# A nanobody against the helical face of RraB

A lone arginine stands among the acidic and hydrophobic side chains of this largely helical site on RraB, a ribonuclease E inhibitor from Paracoccaceae. The binder was a 112-residue nanobody, numbered here sequentially rather than by an antibody scheme. All structures, and every gain, loss or lack of change, were computed rather than measured.

Target: MDMLTQKSETENAFREMAAQGPVPEYADVEFQFVPEGDDADWDALTEAFEELDYEVEWYQGDDANDRWIEVIVGDCPVTFDAVWTHEERLSVLAAVHGFAPRGWTLFVDAQD

Starting nanobody: EVQLVESGGGLVQAGGSLRLSCVASGIFDNFLYAAWYRQPPGNERDWVATISVKKTHYADSVKGRFTVSRDNAKNTLYLQMNSLEPEDTATYYCWDLYKGIWGQGTLVTVSS

Structure prediction before any mutation:
Amino acid sequence: MDMLTQKSETENAFREMAAQGPVPEYADVEFQFVPEGDDADWDALTEAFEELDYEVEWYQGDDANDRWIEVIVGDCPVTFDAVWTHEERLSVLAAVHGFAPRGWTLFVDAQD
Amino acid sequence: EVQLVESGGGLVQAGGSLRLSCVASGIFDNFLYAAWYRQPPGNERDWVATISVKKTHYADSVKGRFTVSRDNAKNTLYLQMNSLEPEDTATYYCWDLYKGIWGQGTLVTVSS
């Protein structure tokens, strides 16, 4: 796990968003984690995330080996500090349970 | 209020050993999910090791030399550091992932 590279990638993403124009103050943020091998502990990681009050879901893609965990953080401030605080905590827990981060995505409701 | 206080840092020659402690004070249940980080002089804080309920995980640079453990009866995390190298020189921090709190740090200096 290379936390410094991951942090730099997230810093760059926020720099690029700021250069493109105003961002919303808040958004839902979705973090993805993929198993690194057959010994990845899906149940233990889900329990750890839920103990920290994160919303967790399991997903399956088209390929039998394309499976991942998603964590959704609702109404997250759209700032580097807020997103990185979650990303770092989630990534450290994922690594000890055999998962690697696959990035994050902002979701802003189209209309309220 | 919970505080984390690291201790055990100091000056050691290359090849030597140190054991760091991180003691939690205040109302504190247990270290369930915790990590050690280090910040070399002039550099960013970087991940070293994680301990969960039943598992540990280490950065490649310390694997086989460092061991993280805990004693929940004493509300203490440990980092046993063996075969120290000058590149291990840093301020070492503990981090409780559940409460989201950091210690103040303890300085380790490894001379050649």
């Amino acid at each position: 796990m290379d936390m410094l590279t991951q942090k730099s990638e997230t810093e760059n993403a926020f720099r690029e968003m700021a250069a493109q124009g105003p961002v919303p103050e808040y958004a839902d943020v979705e973090f993805q984690f993929v198993p690194e091998g057959d010994d990845a502990d899906w149940d233990a990681l889900t329990e750890a995330f839920e103990e920290l009050d994160y919303e967790v879901e399991w997903y399956q893609g088209d390929d039998a080996n394309d499976r991942w965990i998603e964590v959704i953080v609702g109404d997250c401030p759209v700032t580097f500090d807020a997103v990185w605080t979650h990303e770092e905590r989630l990534s450290v827990l994922a690594a000890v349970h055999g998962f690697a981060p696959r990035g994050w995505t902002l979701f802003v409701d189209a209309q309220d | 209020e919970v505080q984390l206080v690291e201790s055990g840092g100091g000056l050691v020659q290359a090849g030597g050993s140190l054991r760091l402690s991180c003691v939690a004070s205040g109302i504190f249940d247990n270290f369930l999910y915790a990590a050690w980080y280090r910040q070399p002089p002039g550099n960013e804080r970087d991940w070293v090791a994680t301990i969960s309920v039943k598992k540990t995980h280490y950065a490649d640079s310390v694997k086989g030399r460092f061991t993280v453990s805990r004693d929940n009866a004493k509300n203490t995390l440990y980092l046993q550091m063996n075969s120290l190298e000058p590149e291990d020189t840093a301020t070492y921090y503990c981090w409780d992932l559940y409460k989201g709190i950091w210690g103040q740090g303890t300085l380790v200096t490894v001379s050649s």

The nanobody's CDR3 lay against the target's arginine, R89, and its CDR2 against the target's V96. Each mutant was made from, and compared with, the working design, the best one up to that point.

## The CDR loops across the helices

K55W+W95Q+L97D was predicted to bind far more weakly, and the model could not place it reliably. The binder's W95 had rested against the target's E88 and R89, while L97 had covered R89, V92 and L93. Polar replacements probably suited that surface poorly, but their effect could not be separated from K55W.

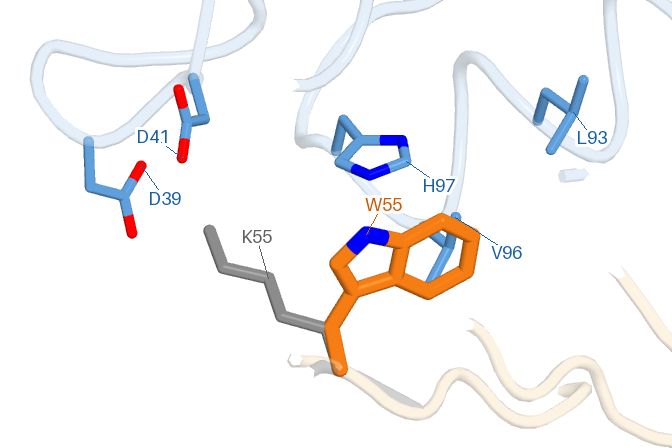
K55W overlaid on the earlier pose near D39, D41 and V96, with the old side chain gray, the new one orange and target residues blue. The close-ups each come from a single predicted structure, whose polar contacts are dashed; some don't hold up in repeat predictions, and the text doesn't count them.

Y33E+T56A+Y98R was also much less likely to bind, by the model, and its position was uncertain. The binder's Y33 had touched the target's A48, L52 and L93 and hydrogen-bonded to E51, and Y98 had leaned on L52. Exchanging both rings for charges may have cost hydrophobic contact, though no edit was isolated.

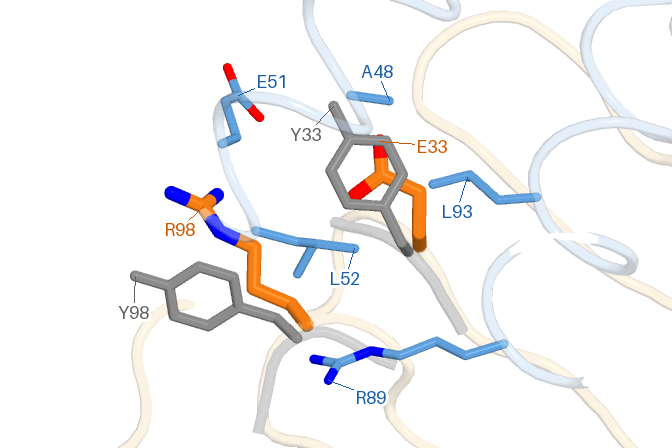
Y33E and Y98R beside the target's A48, E51, L52, R89 and L93.

Y98P alone was predicted to weaken binding sharply, again leaving no dependable placement. Proline lacks the tyrosine's reach toward the target's L52 and could also have distorted CDR3.

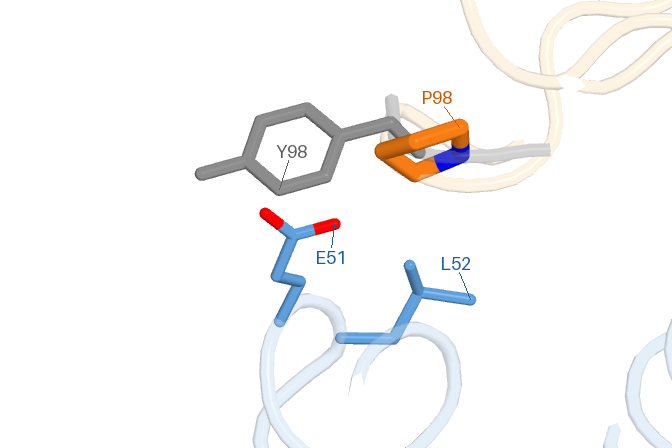
Y98P overlaid on the earlier pose near the target's E51 and L52.

## CDR2 beside the target's D39 and V96

With K55A, the modelled interaction got much weaker and the binding orientation became unclear. The lysine had only grazed the target's D39, D41 and V96, so its value may have lain in holding a positive charge near the aspartates.

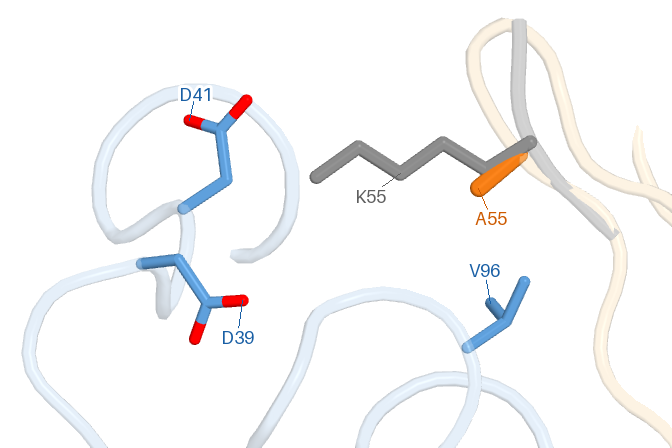
K55A overlaid on the earlier pose near the target's D39, D41 and V96.

H57Y was expected to be a far weaker binder and had no reliable fit. The histidine had sat against the target's A95 and V96, where a longer ring may have lacked room.

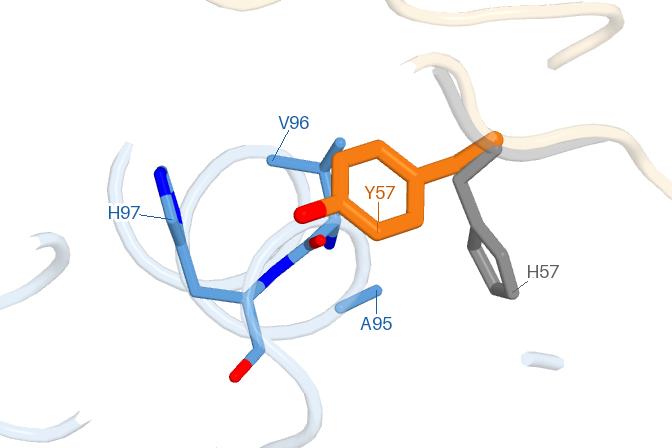
H57Y overlaid on the earlier pose near the target's A95, V96 and H97.

K55R was predicted to bind more tightly and became the working design. Where lysine had made only glancing contact, arginine hydrogen-bonded to the target's D39 backbone and lay against V96 and H97. It kept the charge that alanine had removed, and its broad guanidinium group probably bridged the gap better.

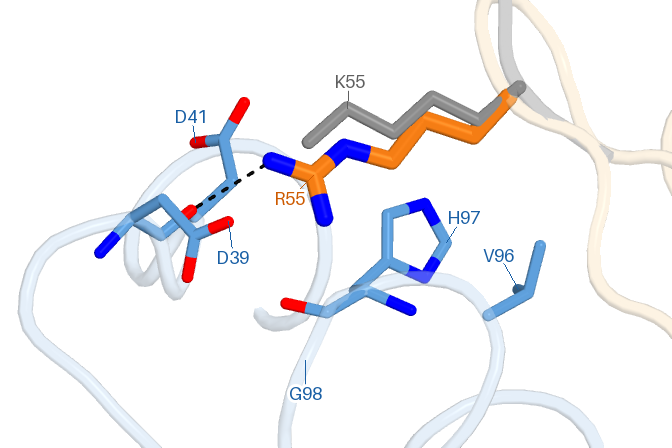
K55R beside the target's D39, D41, V96, H97 and G98.

S52T made the modelled interaction much weaker. Threonine still touched the target's V96 but lost the hydrogen bond that serine made to H97 in the working design. The binder's W47, T50 and Y98 also lost contact with M3, V96 and E51, respectively, suggesting that the added methyl group shifted the fit.

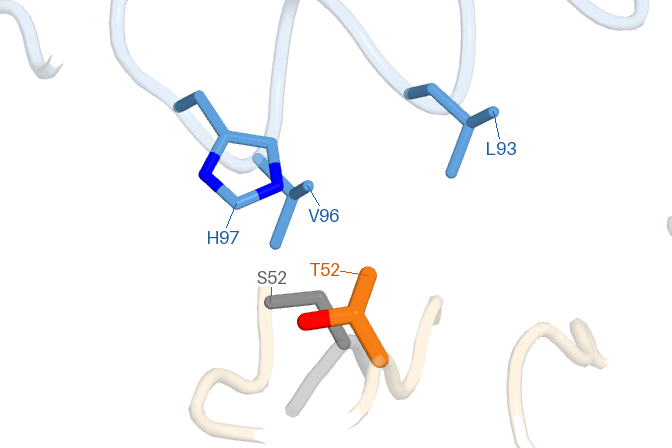
S52T beside the target's L93, V96 and H97.

V53P was predicted to strengthen binding and was carried forward. Neither valine nor proline touched the target steadily. The binder's Y33, however, left the target's E51 and L52 to lie against H97 and hydrogen-bond to it. Proline may have stiffened CDR2 in a shape favoring this arrangement.

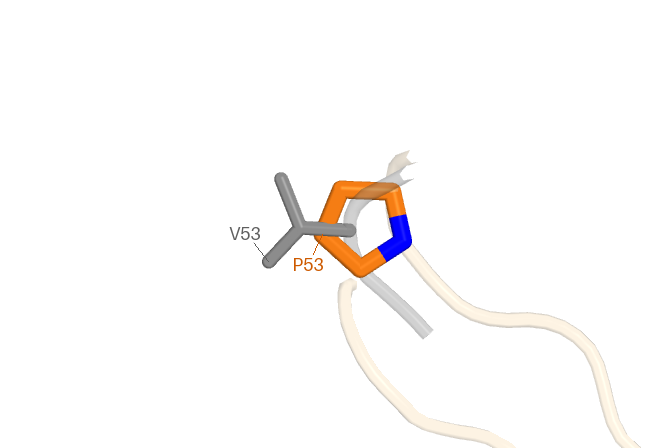
V53P, with no target residue close enough to be drawn.

T56E left predicted binding about the same and was not kept. Both side chains only brushed the target's V96, suggesting a peripheral position. The binder's R55 regained contact with the target's H97 without a clear benefit.

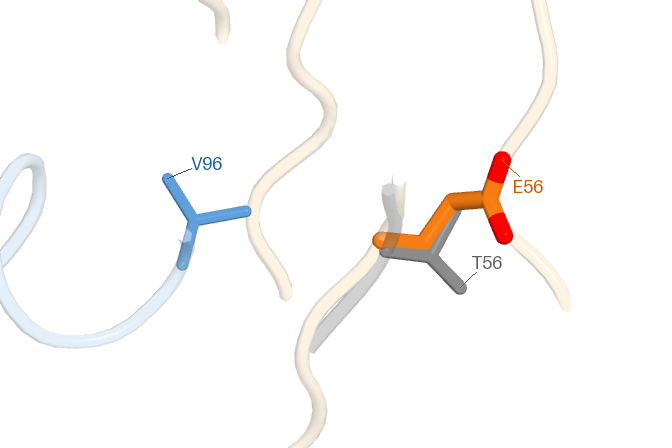
T56E near the target's V96.

R55G was far less likely to bind, by the model. Glycine gave up the hydrogen bond to the target's D39 and the contact with V96, while the binder's Y33 slipped off A48 and H97. The neighboring K54 formed a salt bridge to the target's D41, which evidently did not compensate. As with alanine, removing the long basic side chain appeared costly.

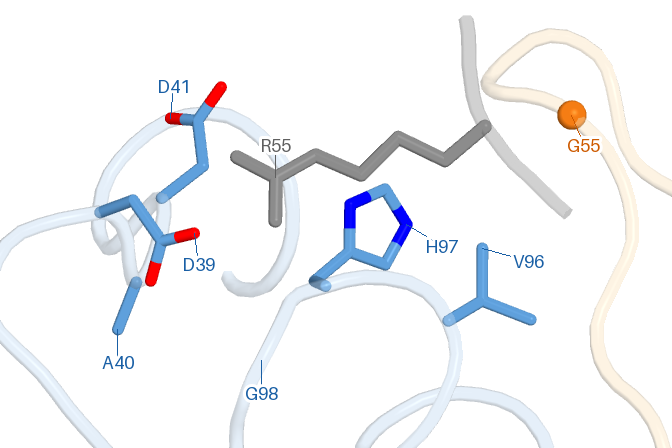
R55G beside the target's D39, A40, D41, V96, H97 and G98.

## Around the target's L93 and V96

L97W was predicted to bind much more weakly, with no trustworthy placement. Leucine had fitted against the target's V92 and L93 while its backbone hydrogen-bonded to R89. The indole was probably too bulky for that arrangement.

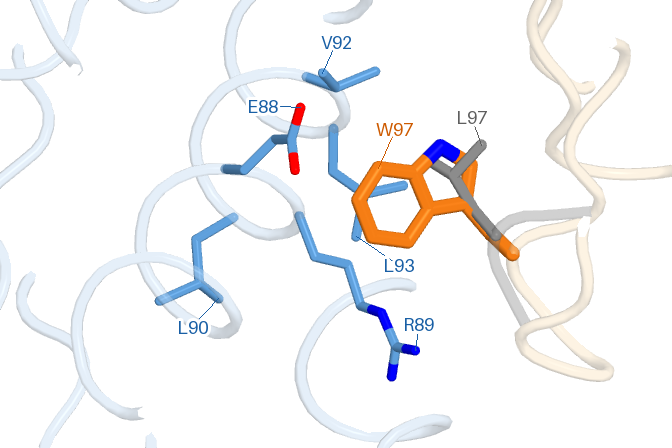
L97W overlaid on the earlier pose near the target's R89, V92 and L93.

Y33V+T56V+G100Y was expected to be a much weaker binder. The binder's V33 still touched the target's L93 but no longer reached A48 or H97, and V56 made no steady contact. Y100, replacing a glycine that had skimmed the target's R89, lay against T85 and R89 and hydrogen-bonded to E88, while the binder's Y37 and W95 lost packing there. Either the shortening at 33 or crowding at 100 could have contributed.

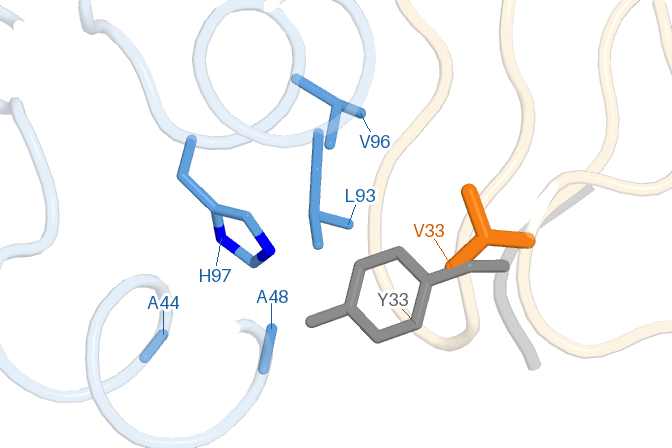
Y33V beside the target's A44, A48, L93, V96 and H97.

S52G made little difference to the modelled interaction, so serine stayed. Glycine had only faint contact with the target's V96, but the binder's Y33 now reached that residue and Y98 hydrogen-bonded to the A48 backbone. Alongside S52T, this suggested that smallness mattered more than the hydroxyl.

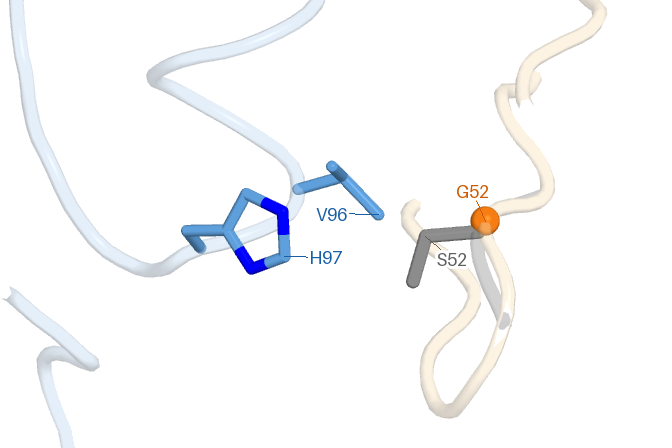
S52G near the target's V96 and H97.

Y33W was predicted to weaken binding severely, and the model found no convincing fit. Tyrosine had spanned the target's A48, L93 and H97, hydrogen-bonding to the histidine. Tryptophan is wider and lacks the hydroxyl, so being aromatic was apparently not enough.

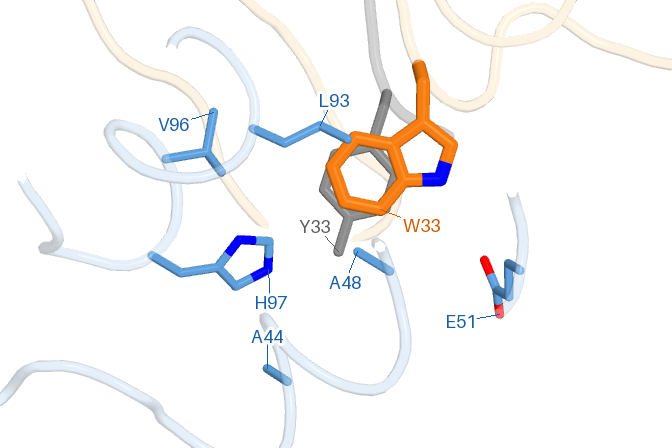
Y33W beside the target's A48, E51, L93, V96 and H97.

With F28N+L97I+G100D, the modelled interaction got stronger, and all three edits entered the working design. The binder's I97 kept the backbone hydrogen bond to the target's R89 and the contact with L93, but leaned on R89 instead of V92. Position 28 had no steady contact before or after. D100, like glycine, only skimmed R89, although its opposite charge may have helped. No single edit could be credited.

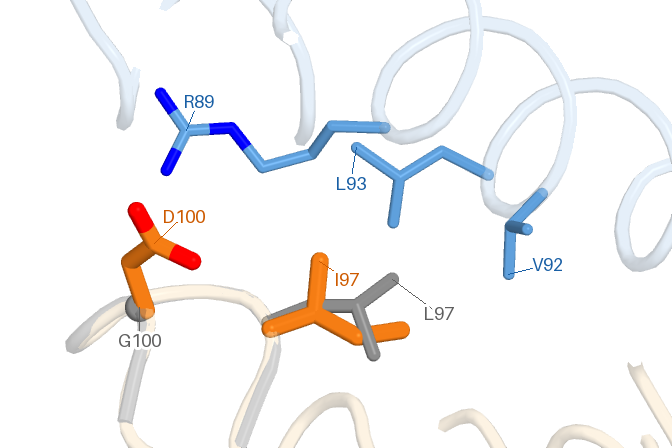
L97I and G100D beside the target's R89, V92 and L93.

H57G was less likely to bind, by the model. Glycine lost the target's A95 and scarcely reached V96, and the binder's Y33 came away from H97. New hydrogen bonds from the binder's S52 to H97 and R55 to the V96 backbone did not make up the difference. With tyrosine also disfavored, a medium-sized side chain seemed to fit best.

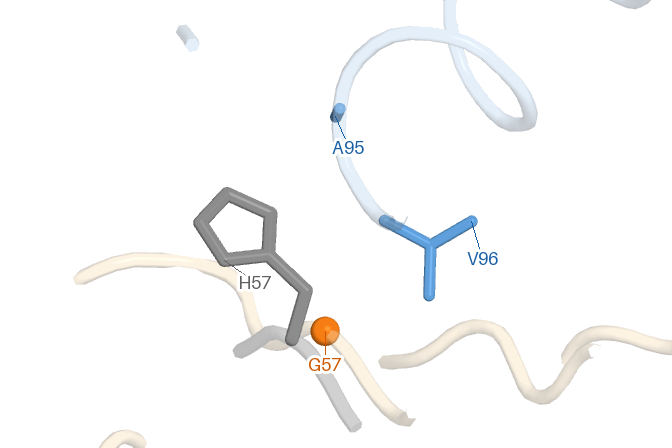
H57G near the target's A95 and V96.

## The whole interface

The best design carried F28N+V53P+K55R+L97I+G100D. It was predicted to bind far more tightly than the start, and its interface was modelled with confidence.

Final nanobody: EVQLVESGGGLVQAGGSLRLSCVASGINDNFLYAAWYRQPPGNERDWVATISPKRTHYADSVKGRFTVSRDNAKNTLYLQMNSLEPEDTATYYCWDIYKDIWGQGTLVTVSS

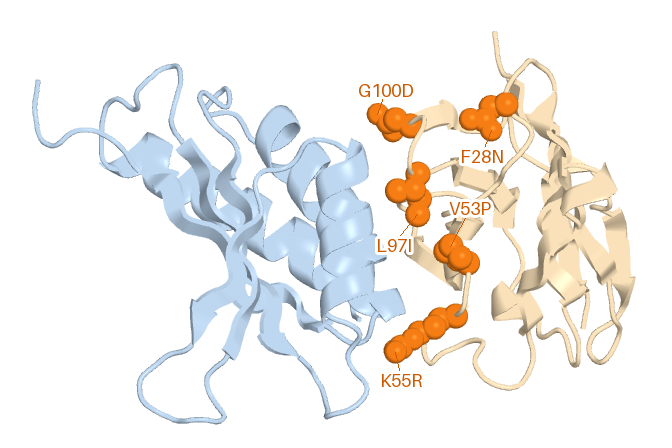
The final complex, with the target pale blue, the binder pale orange and side chains that differ from the start as orange spheres.

The predictions favored close coverage of the target's R89, V92, L93 and V96, with polar contacts around them. In CDR3, that meant W95 against R89 and V92, leucine or isoleucine at 97 with its backbone bonded to R89, and Y98 against E51 and L52. In CDR1, tyrosine at 33 linked the target's A48, L93 and H97.

In CDR2, the model preferred arginine at 55 reaching the target's D39 backbone, histidine at 57 over A95 and V96, serine or glycine at 52, and proline at 53. Position 56 tolerated glutamate. Several binder contacts were never tested by an edit: T50 with the target's V92 and V96, Y37 with E88, E44 with K7, D46 with L4, and W47 with M1 and M3.

The predictions argued against extra bulk at binder positions 33, 52, 57 and 97, against trimming 55 or 57, and against proline at 98. Charged replacements at 33, 97 and 98 also appeared unfavorable, though they were tried only alongside other edits.